The target was a bacterial acyl-CoA hydrolase: MVYPVFPGETNHYGTLFGGTAMAWMDQAAFVAASRHARRKVVTVHADAVDFRHPVPQGSIVELVARVVEVGRTSLRVEVEMWVEPLEAEREPYLAARGGFVLVALDEMGQPAPVPPLEG

The starting antibody Fv, numbered sequentially along each chain, was: VH: QVQLVQSGAEVKKPGSSVKVSCKASGGTFNKYLVSWVRQAPGQGLEYLGEVYMSVGLANYNKKFKGRVTITADKSTSTAYMELSSLRSEDTAVYYCARDLDIRGPDLGGMLYWGQGTMVTVSS VL: DVVMTQSPLSLPVTLGQPASISCRSSQSLLLSKDKNLLNWFQQRPGQSPRRLIYKASNLDSGVPDRFSGSGSGTDFTLKISRVEAEDVGVYYCMQNYDLPLTFGQGTKLEIK

Predicted complex (target, then binder):
């Protein structure tokens, strides 16, 4: 998932709000978990996010989410937030990382089976 | 060093309800799955259900046909189990238990147990 | 529901001798390669249960290495290489593969 960082998403110092970053990372985790589970999912845990670098206004942010482990009804998703610098010759850098646990639900809202990871 | 502290023993009449609490000493419950298990006198262990403390998502053993309600209070890091329409066969010690962390599906479950709460149902 | 069957239900043992407890499930507990969702608990007289082993063979922290778990699929074994006086109690297997979670009947270990 790719987002531009607009002024409405930044603090007084022109960097992305931590709460907005967390919301984007949760959305990325939800999408990855939903695609794997093919069921409704709910987030039951989010790690403390490791914010490694501030994200300036005007940056392009890419969220990379991967299902790294599954159980009977739950999925662990690792999410990385990469910043693509606008300046030429600069390399993308990892601004944030976090883990999420989601639970698949049946139509009655109860935990339901998740397909195994290929492997 | 994690300890789970449960509410005290209760004596109840048939048809009433009981609510048992479970709180982690010296920490937060918010990232844990809390399970409830009972043991009738001289009998084995029986699963009642569980709750994800972070969101209050609960699951129940169907044997109890909705008599069990399991809830979470994040603000106090306290899990609750309520059993309604009590019968004499509900006389048991009620335990809460949790694992180390809800990170990933490979965790075993029920690593740390509370001290137990005796519930006696008598006429 | 997954039925868990333990044998024996009563196990008198001489101090220092080995002990072995069997647990069988009505269905496979193998989630994925080497991940059997089977746990072992010890309940000493008058105490809450204590988990000894998770995922069939992994000892929990602080559990003496005289305890070991083995098995896969539907057949599992808890072994104590040399029984000590503190091992007296009831041992339960539990599956966490399918809901509801279910326990075996328990095996009462006593010193002769």
């Amino acid at each position: 998932m790719v987002y531009p960082v607009f002024p409405g998403e930044t603090n007084h110092y022109g960097t992305l709000f931590g709460g907005t970053a967390m919301a984007w990372m949760d959305q990325a985790a939800f999408v990855a978990a939903s695609r794997h589970a093919r069921r409704k999912v709910v987030t039951v845990h989010a790690d403390a996010v490791d914010f490694r670098h501030p994200v300036p206004q005007g940056s392009i942010v890419e969220l990379v989410a991967r299902v790294v482990e599954v159980g009977r009804t739950s999925l662990r998703v690792e999410v990385e937030m990469w910043v693509e610098p606008l300046e030429a010759e600069r390399e993308p850098y990892l601004a944030a990382r976090g883990g999420f646990v989601l639970v698949a639900l049946d139509e009655m809202g109860q935990p339901a089976p998740v397909p195994p990871l290929e492997g | 060093q994690v300890q789970l502290v449960q509410s005290g023993a209760e004596v109840k009449k048939p048809g009433s309800s009981v609510k048992v609490s479970c709180k982690a000493s010296g920490g937060t419950f918010n990232k844990y799955l809390v399970s409830w298990v009972r043991q009738a006198p001289g009998q084995g262990l029986e699963y009642l259900g569980e709750v994800y403390m972070s969101v209050g998502l609960a699951n129940y053993n169907k044997k109890f046909k909705g008599r069990v309600t399991i809830t979470a209070d994040k603000s106090t890091s306290t899990a609750y189990m309520e059993l309604s329409s009590l019968r004499s066969e509900d006389t048991a010690v009620y335990y809460c238990a949790r694992d180390l962390d809800i990170r990933g599906p490979d965790l075993g479950g029920m690593l740390y147990w509370g001290q137990g709460t005796m519930v006696t149902v008598s006429s | 529901d997954v039925v868990m069957t333990q044998s024996p239900l009563s196990l008198p043992v001489t101090l220092g001798q080995p002990a072995s407890i069997s647990c069988r499930s009505s269905q496979s507990l193998l989630l994925s390669k080497d991940k059997n969702l089977l746990n072992w608990f010890q309940q000493r007289p008058g105490q809450s249960p204590r988990r000894l082993i998770y995922k069939a063979s992994n000892l929990d922290s602080g559990v003496p290495d005289r305890f070991s778990g083995s098995g896969s699929g539907t057949d599992f074994t808890l072994k104590i290489s040399r029984v000590e006086a503190e091992d007296v109690g009831v041992y339960y297997c539990m599956q966490n593969y399918d809901l509801p979670l279910t326990f075996g009947q328990g095996t009462k270990l006593e010193i002769k």

All structures and binding changes described here were predicted by computation, and none was observed in an experiment.

## Light-chain Leu31 to lysine

Lysine in place of light-chain Leu31 gave better predicted binding than the starting design. In CDR-L1, the leucine had rested against target Gly71. The lysine lay against both Val70 and Gly71 and hydrogen-bonded to the target backbone at Gly71 and Val114. Its long hydrocarbon stem and terminal amine probably let it combine packing with polar contacts. The mutant became the running best.

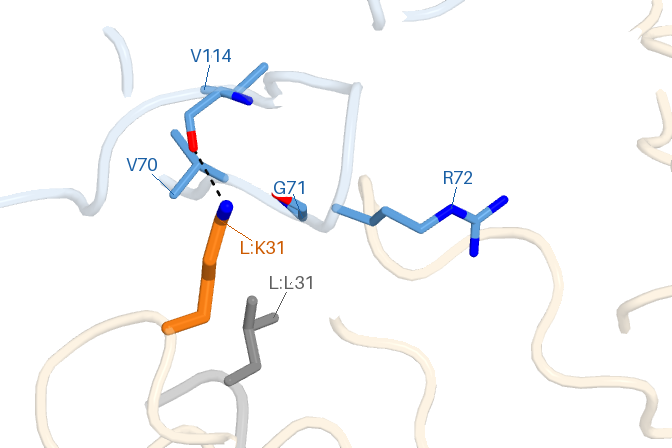
Lysine (orange) in place of light-chain Leu31 (gray), with target Val70, Gly71, Arg72 and Val114 (blue). In every panel, a dashed line is a polar contact in that particular model; the text counts only contacts that most of the models share.

## Light-chain Ser32 to aspartate

With aspartate in place of light-chain Ser32, predicted affinity came out ahead of the running best. Both residues touched target Leu117, but the aspartate added a hydrogen bond to its backbone, a plausible source of the gain. Elsewhere, heavy-chain Asp106 gained hydrogen bonds with target Arg72 and no longer lay close to the like charge of Glu69. The edit was kept.

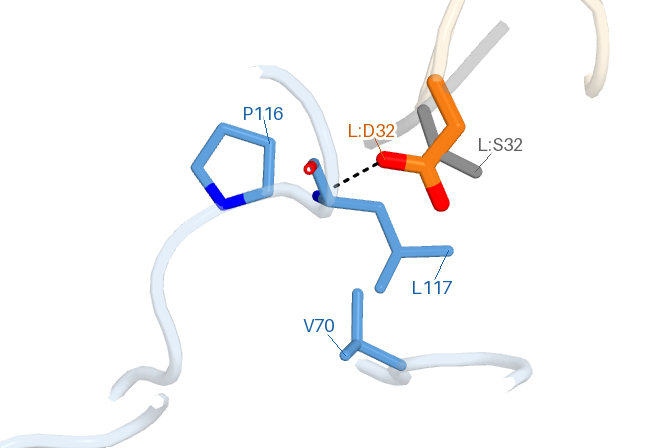
Aspartate in place of light-chain Ser32, with target Val70, Pro116 and Leu117.

## Heavy-chain Pro105 to tyrosine

Tyrosine in place of heavy-chain Pro105 was unfavorable for modelled binding. This CDR-H3 proline had fitted against target Glu69, Val70, Gly71 and Ser74, whereas the tyrosine only grazed Asp47 and Arg76. Neighboring heavy-chain Asp106 also lost hydrogen bonds with target Arg72. The compact, rigid proline may have held the loop in a suitable shape, and it stayed.

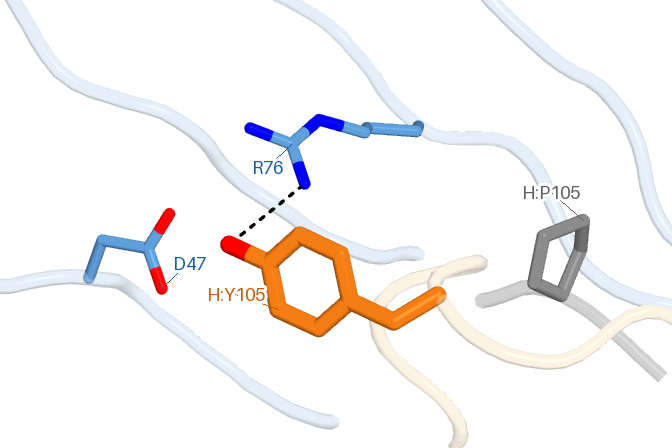
Tyrosine in place of heavy-chain Pro105, with the old binder laid onto the new pose beside target Asp47 and Arg76.

## Heavy-chain Asp106 to leucine

Leucine in place of heavy-chain Asp106 lost to the running best by a wide margin in predicted binding. From CDR-H3, the aspartate had formed a salt bridge with target Arg72 and hydrogen bonds with Arg72, Thr73 and Ser74. The mutant could not be placed reliably on the target. A hydrocarbon side chain offers neither charge nor hydrogen bonds, which probably explains the loss, and the aspartate was retained.

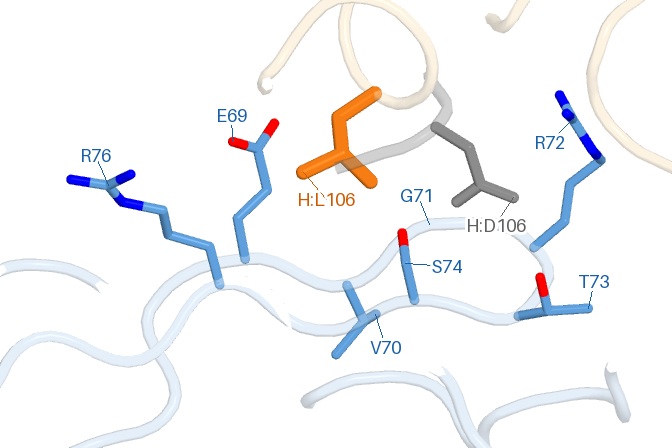
Leucine in place of heavy-chain Asp106, laid onto the earlier pose beside target Glu69 through Ser74 and Arg76.

## Heavy-chain Ile102 to tryptophan

When the binder took on tryptophan in place of heavy-chain Ile102, the result was a predicted loss of binding. The indole preserved this CDR-H3 position's contacts with target Val44 and His45 and also reached Val101. However, heavy-chain Arg103 lost its contacts with target His45 and Arg76, and heavy-chain Pro105 left target Gly71. The extra bulk seemed to disturb the loop, and the edit was dropped.

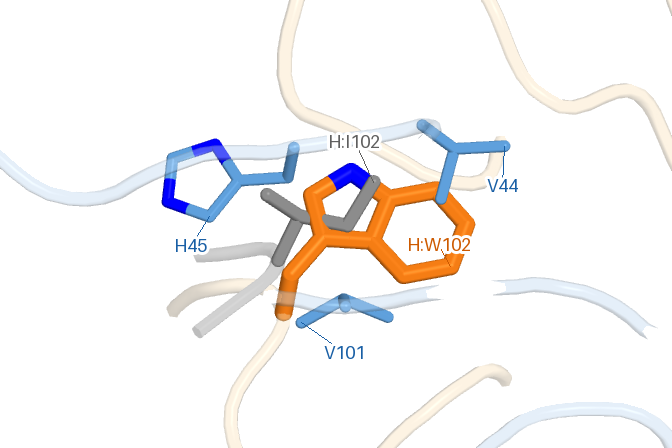
Tryptophan in place of heavy-chain Ile102, with target Val44, His45 and Val101.

## Heavy-chain Leu107 to isoleucine

For the mutant with isoleucine in place of heavy-chain Leu107, computed affinity declined. Both isomers lay against target Glu69, Val70 and Gly71, so the local contacts did not explain the difference. Earlier in CDR-H3, Ile102 lost target Val44, and Arg103 lost target His45 and Arg76. Branching nearer the backbone may have shifted the loop. Leucine remained.

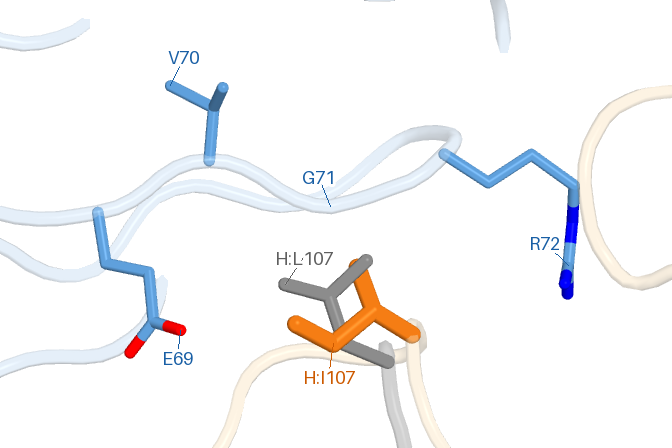
Isoleucine in place of heavy-chain Leu107, with target Glu69, Val70, Gly71 and Arg72.

## Heavy-chain Tyr52 to asparagine

Asparagine in place of heavy-chain Tyr52 gave far worse predicted binding than the running best. The tyrosine, in CDR-H2, had covered target Val44 and Val103, two nonpolar strand residues. No dependable bound arrangement emerged for the mutant, which was discarded. A short polar amide was probably a poor substitute for an aromatic ring on this surface.

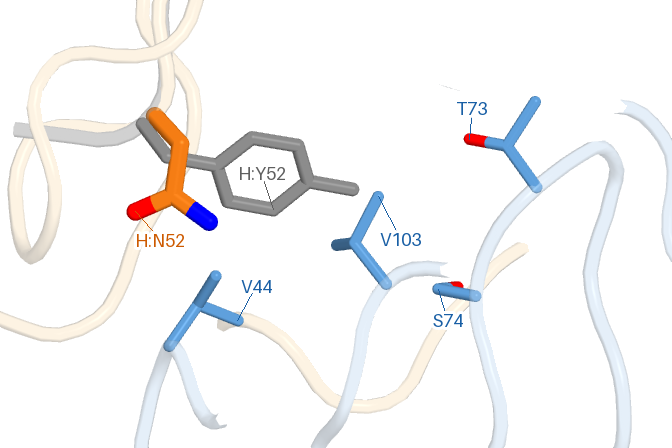
Asparagine in place of heavy-chain Tyr52, laid onto the earlier pose beside target Val44, Thr73, Ser74 and Val103.

## Heavy-chain Arg103 to histidine

With histidine in place of heavy-chain Arg103, modelled affinity came out behind the running best. The CDR-H3 arginine had touched target His45 and Asp47 while its backbone hydrogen-bonded to Arg76. Histidine kept that bond and added one to His45, but no longer reached Asp47. Heavy-chain Tyr52, Ile102 and Pro105 each gave up some packing, which may have outweighed new contacts elsewhere. The edit was not kept.

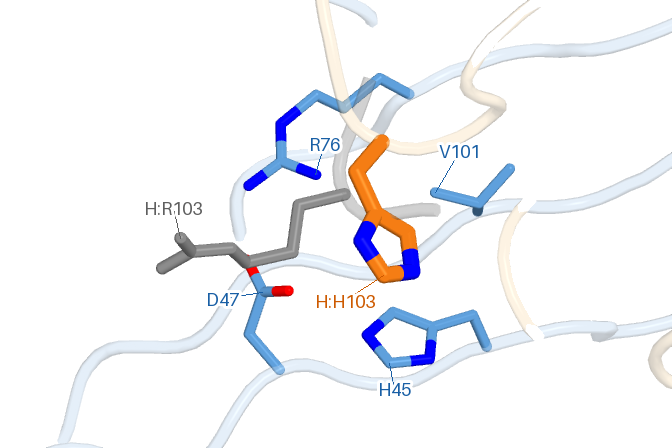
Histidine in place of heavy-chain Arg103, with target His45, Asp47, Arg76 and Val101.

## Heavy-chain Tyr52 to threonine

Threonine in place of heavy-chain Tyr52 was strongly unfavorable for predicted binding. As with asparagine, the mutant's position on the target was uncertain. Threonine has a methyl group, but it was presumably too small to span target Val44 and Val103 as the ring had. The running best was unchanged.

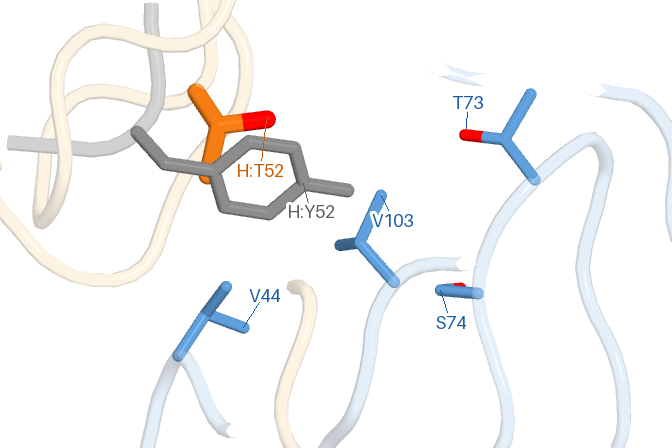
Threonine in place of heavy-chain Tyr52, with target Val44, Thr73, Ser74 and Val103.

## Light-chain Leu99 to aspartate

Aspartate in place of light-chain Leu99 won out over the running best in computed binding. The CDR-L3 leucine had simply leaned on target Arg72, and the aspartate maintained that contact while adding a salt bridge. Pairing the charges apparently more than repaid losses elsewhere, including the hydrogen bond from light-chain Lys31 to target Gly71. The edit was carried forward.

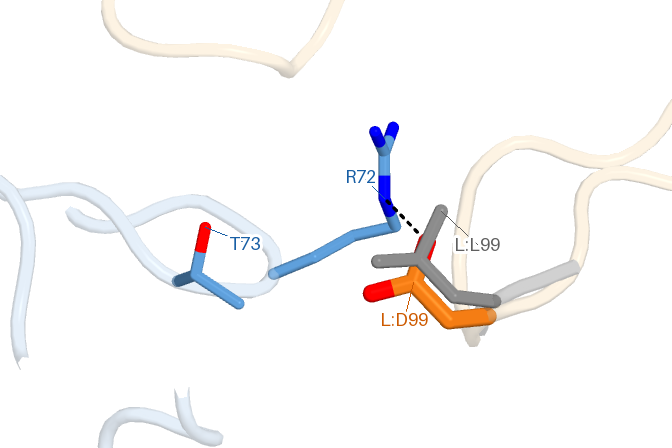
Aspartate in place of light-chain Leu99, with target Arg72 and Thr73.

## Heavy-chain Ile102 to valine

Giving the binder valine in place of heavy-chain Ile102 produced essentially no change in predicted binding. Isoleucine by now touched only target His45, and valine did the same, although heavy-chain Lys31 lost its contact with that histidine. The extra carbon of isoleucine appeared to contribute little. With no gain from the edit, isoleucine stayed.

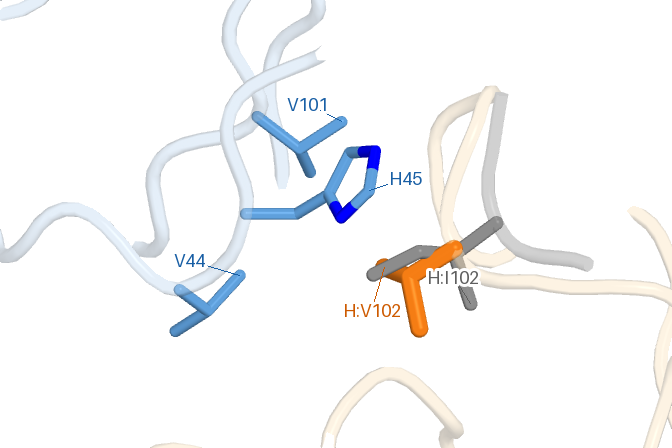
Valine in place of heavy-chain Ile102, with target Val44, His45 and Val101.

## Heavy-chain Arg103 to glutamine

For the mutant with glutamine in place of heavy-chain Arg103, modelled affinity held about steady. In this running best, the arginine engaged target Arg76 through a backbone hydrogen bond alone, and glutamine reproduced it. The positive charge thus seemed dispensable at this stage, though histidine had earlier shown that the side chain could matter. Arginine was retained.

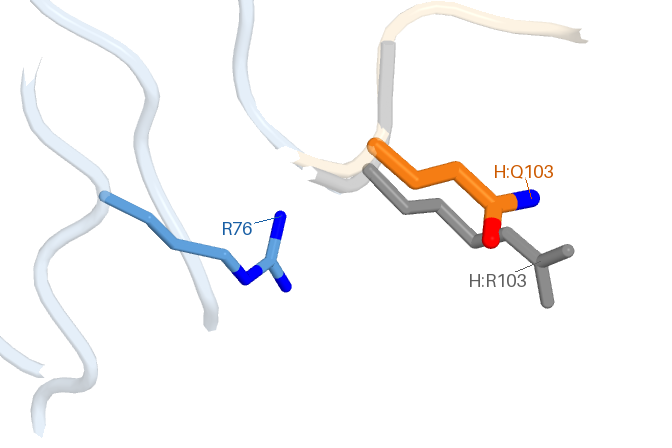
Glutamine in place of heavy-chain Arg103, with target Arg76.

## Heavy-chain Gly104 to glutamate

Glutamate in place of heavy-chain Gly104 gave far worse computed binding than the running best. The CDR-H3 glycine had made only glancing contact with target Glu69, Arg76 and Val101. Glutamate brought a negative charge close to Glu69, and heavy-chain Tyr52 and Ser54 lost their hold on target Val44. Repulsion between the carboxylates probably unsettled the interface, and the edit was rejected.

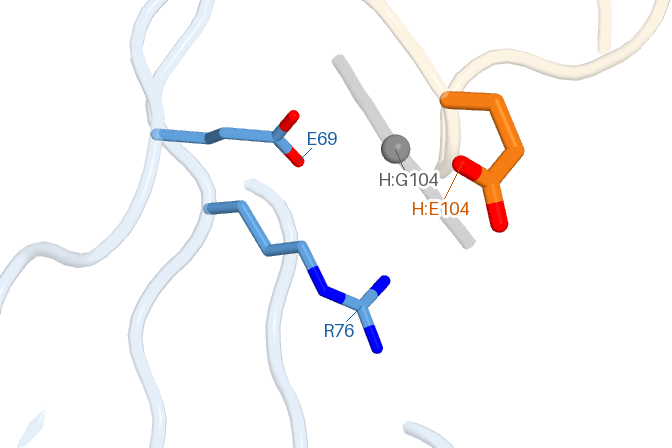
Glutamate in place of heavy-chain Gly104, with target Glu69 and Arg76.

## Light-chain Asp32 to serine

With serine restored in place of light-chain Asp32, predicted affinity fell behind the running best. Serine still touched target Leu117 but lacked the hydrogen bond to its backbone, and heavy-chain Asp106 lost contacts with target Gly71 and Arg72. Hydrogen bonds regained by light-chain Lys31 evidently did not compensate. The reversal supported the earlier case for aspartate, which stayed.

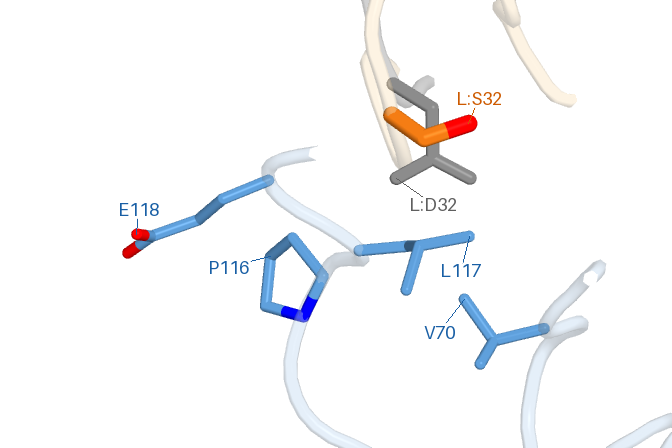
Serine in place of light-chain Asp32, with target Val70, Pro116, Leu117 and Glu118.

## Heavy-chain Leu57 to glutamine

Glutamine in place of heavy-chain Leu57 was highly unfavorable for modelled binding. The CDR-H2 leucine had nestled against target Val103, Leu105 and Pro111, of which glutamine reached only Leu105. New contacts from heavy-chain Tyr52 and Val55 did not rescue the mutant. A polar amide was probably ill suited to this hydrophobic patch, and leucine was kept.

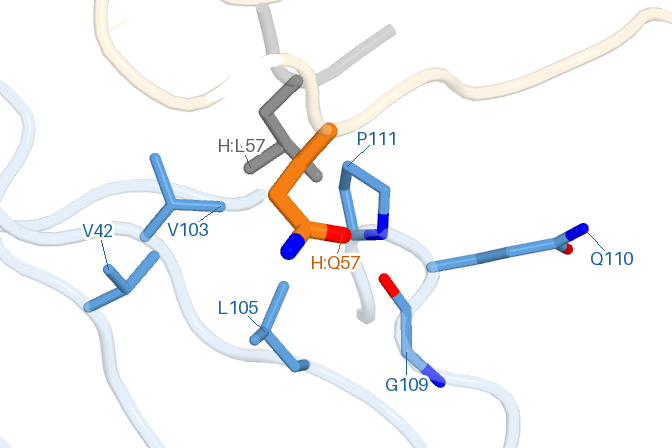
Glutamine in place of heavy-chain Leu57, with target Val42, Val103, Leu105 and Gly109 through Pro111.

## Heavy-chain Gly104 to leucine

Leucine in place of heavy-chain Gly104 beat the running best in predicted binding. Where glycine had scarcely met the target, leucine lay across Glu69, Val70, Gly71, Ser74, Leu75 and Arg76. Adjacent heavy-chain Arg103 gained salt bridges with target Glu69 and Glu78, although it also approached the like charge of Arg76. The site apparently had room for a side chain, suggesting that glutamate had failed through charge more than size. The mutant became the running best.

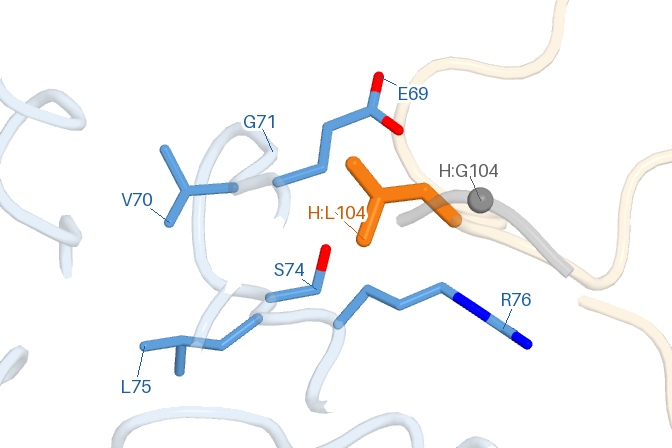
Leucine in place of heavy-chain Gly104, with target Glu69 through Gly71 and Ser74 through Arg76.

## Heavy-chain Tyr52 to alanine

When the binder took on alanine in place of heavy-chain Tyr52, the result was a large loss of computed binding. The tyrosine's contacts with target Val44 and Val103 disappeared, and alanine made no persistent contact of its own. Since small polar and nonpolar replacements had all fared badly, the broad ring was probably what mattered. The edit was discarded.

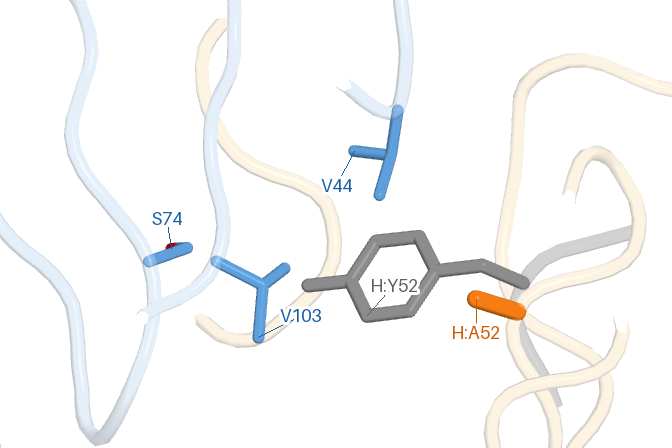
Alanine in place of heavy-chain Tyr52, with target Val44, Ser74 and Val103.

## What the predictions favored

The best design overall carried lysine in place of light-chain Leu31, aspartate in place of both light-chain Ser32 and Leu99, and leucine in place of heavy-chain Gly104. It was predicted to bind far better than the starting design, and its interface was modelled with confidence.

Its sequence was: VH: QVQLVQSGAEVKKPGSSVKVSCKASGGTFNKYLVSWVRQAPGQGLEYLGEVYMSVGLANYNKKFKGRVTITADKSTSTAYMELSSLRSEDTAVYYCARDLDIRLPDLGGMLYWGQGTMVTVSS VL: DVVMTQSPLSLPVTLGQPASISCRSSQSLLKDKDKNLLNWFQQRPGQSPRRLIYKASNLDSGVPDRFSGSGSGTDFTLKISRVEAEDVGVYYCMQNYDDPLTFGQGTKLEIK

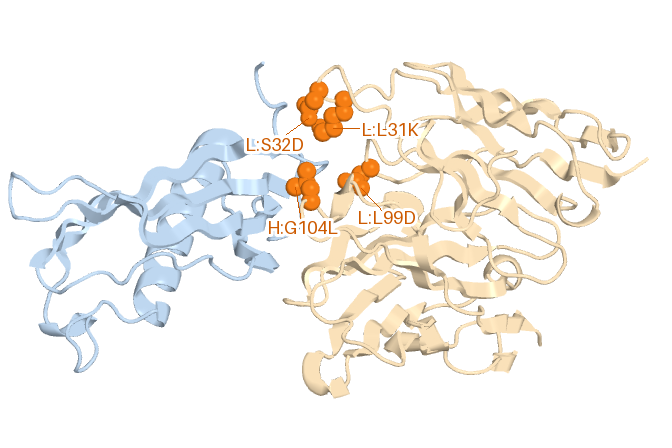
The whole final complex, with the target in pale blue, the binder in pale orange and the side chains that differ from the start as orange spheres.

The predictions favored large hydrophobic side chains over target Val44, Val103, Leu105 and Pro111, supplied by the ring of heavy-chain Tyr52 and by heavy-chain Leu57. Around target Arg72 they favored carboxylates: light-chain Asp99 for a salt bridge, and heavy-chain Asp106 for hydrogen bonds extending to target Thr73 and Ser74. Against the strands flanking that target loop, they preferred nonpolar leucine at heavy-chain position 104, with proline retained at 105 and leucine at 107. In the light chain, they favored the long Lys31 against target Val70 and Gly71, and Asp32 as a hydrogen-bond partner for the backbone of target Leu117.

The changes to avoid, by these predictions, were above all in the heavy chain: shrinking Tyr52, making Leu57 polar, making Asp106 nonpolar, or putting an acid at position 104 beside target Glu69. Heavy-chain positions 102 and 103 tolerated valine and glutamine, respectively, when tested, but the rings of tryptophan and histidine lowered predicted binding even though each made a new contact.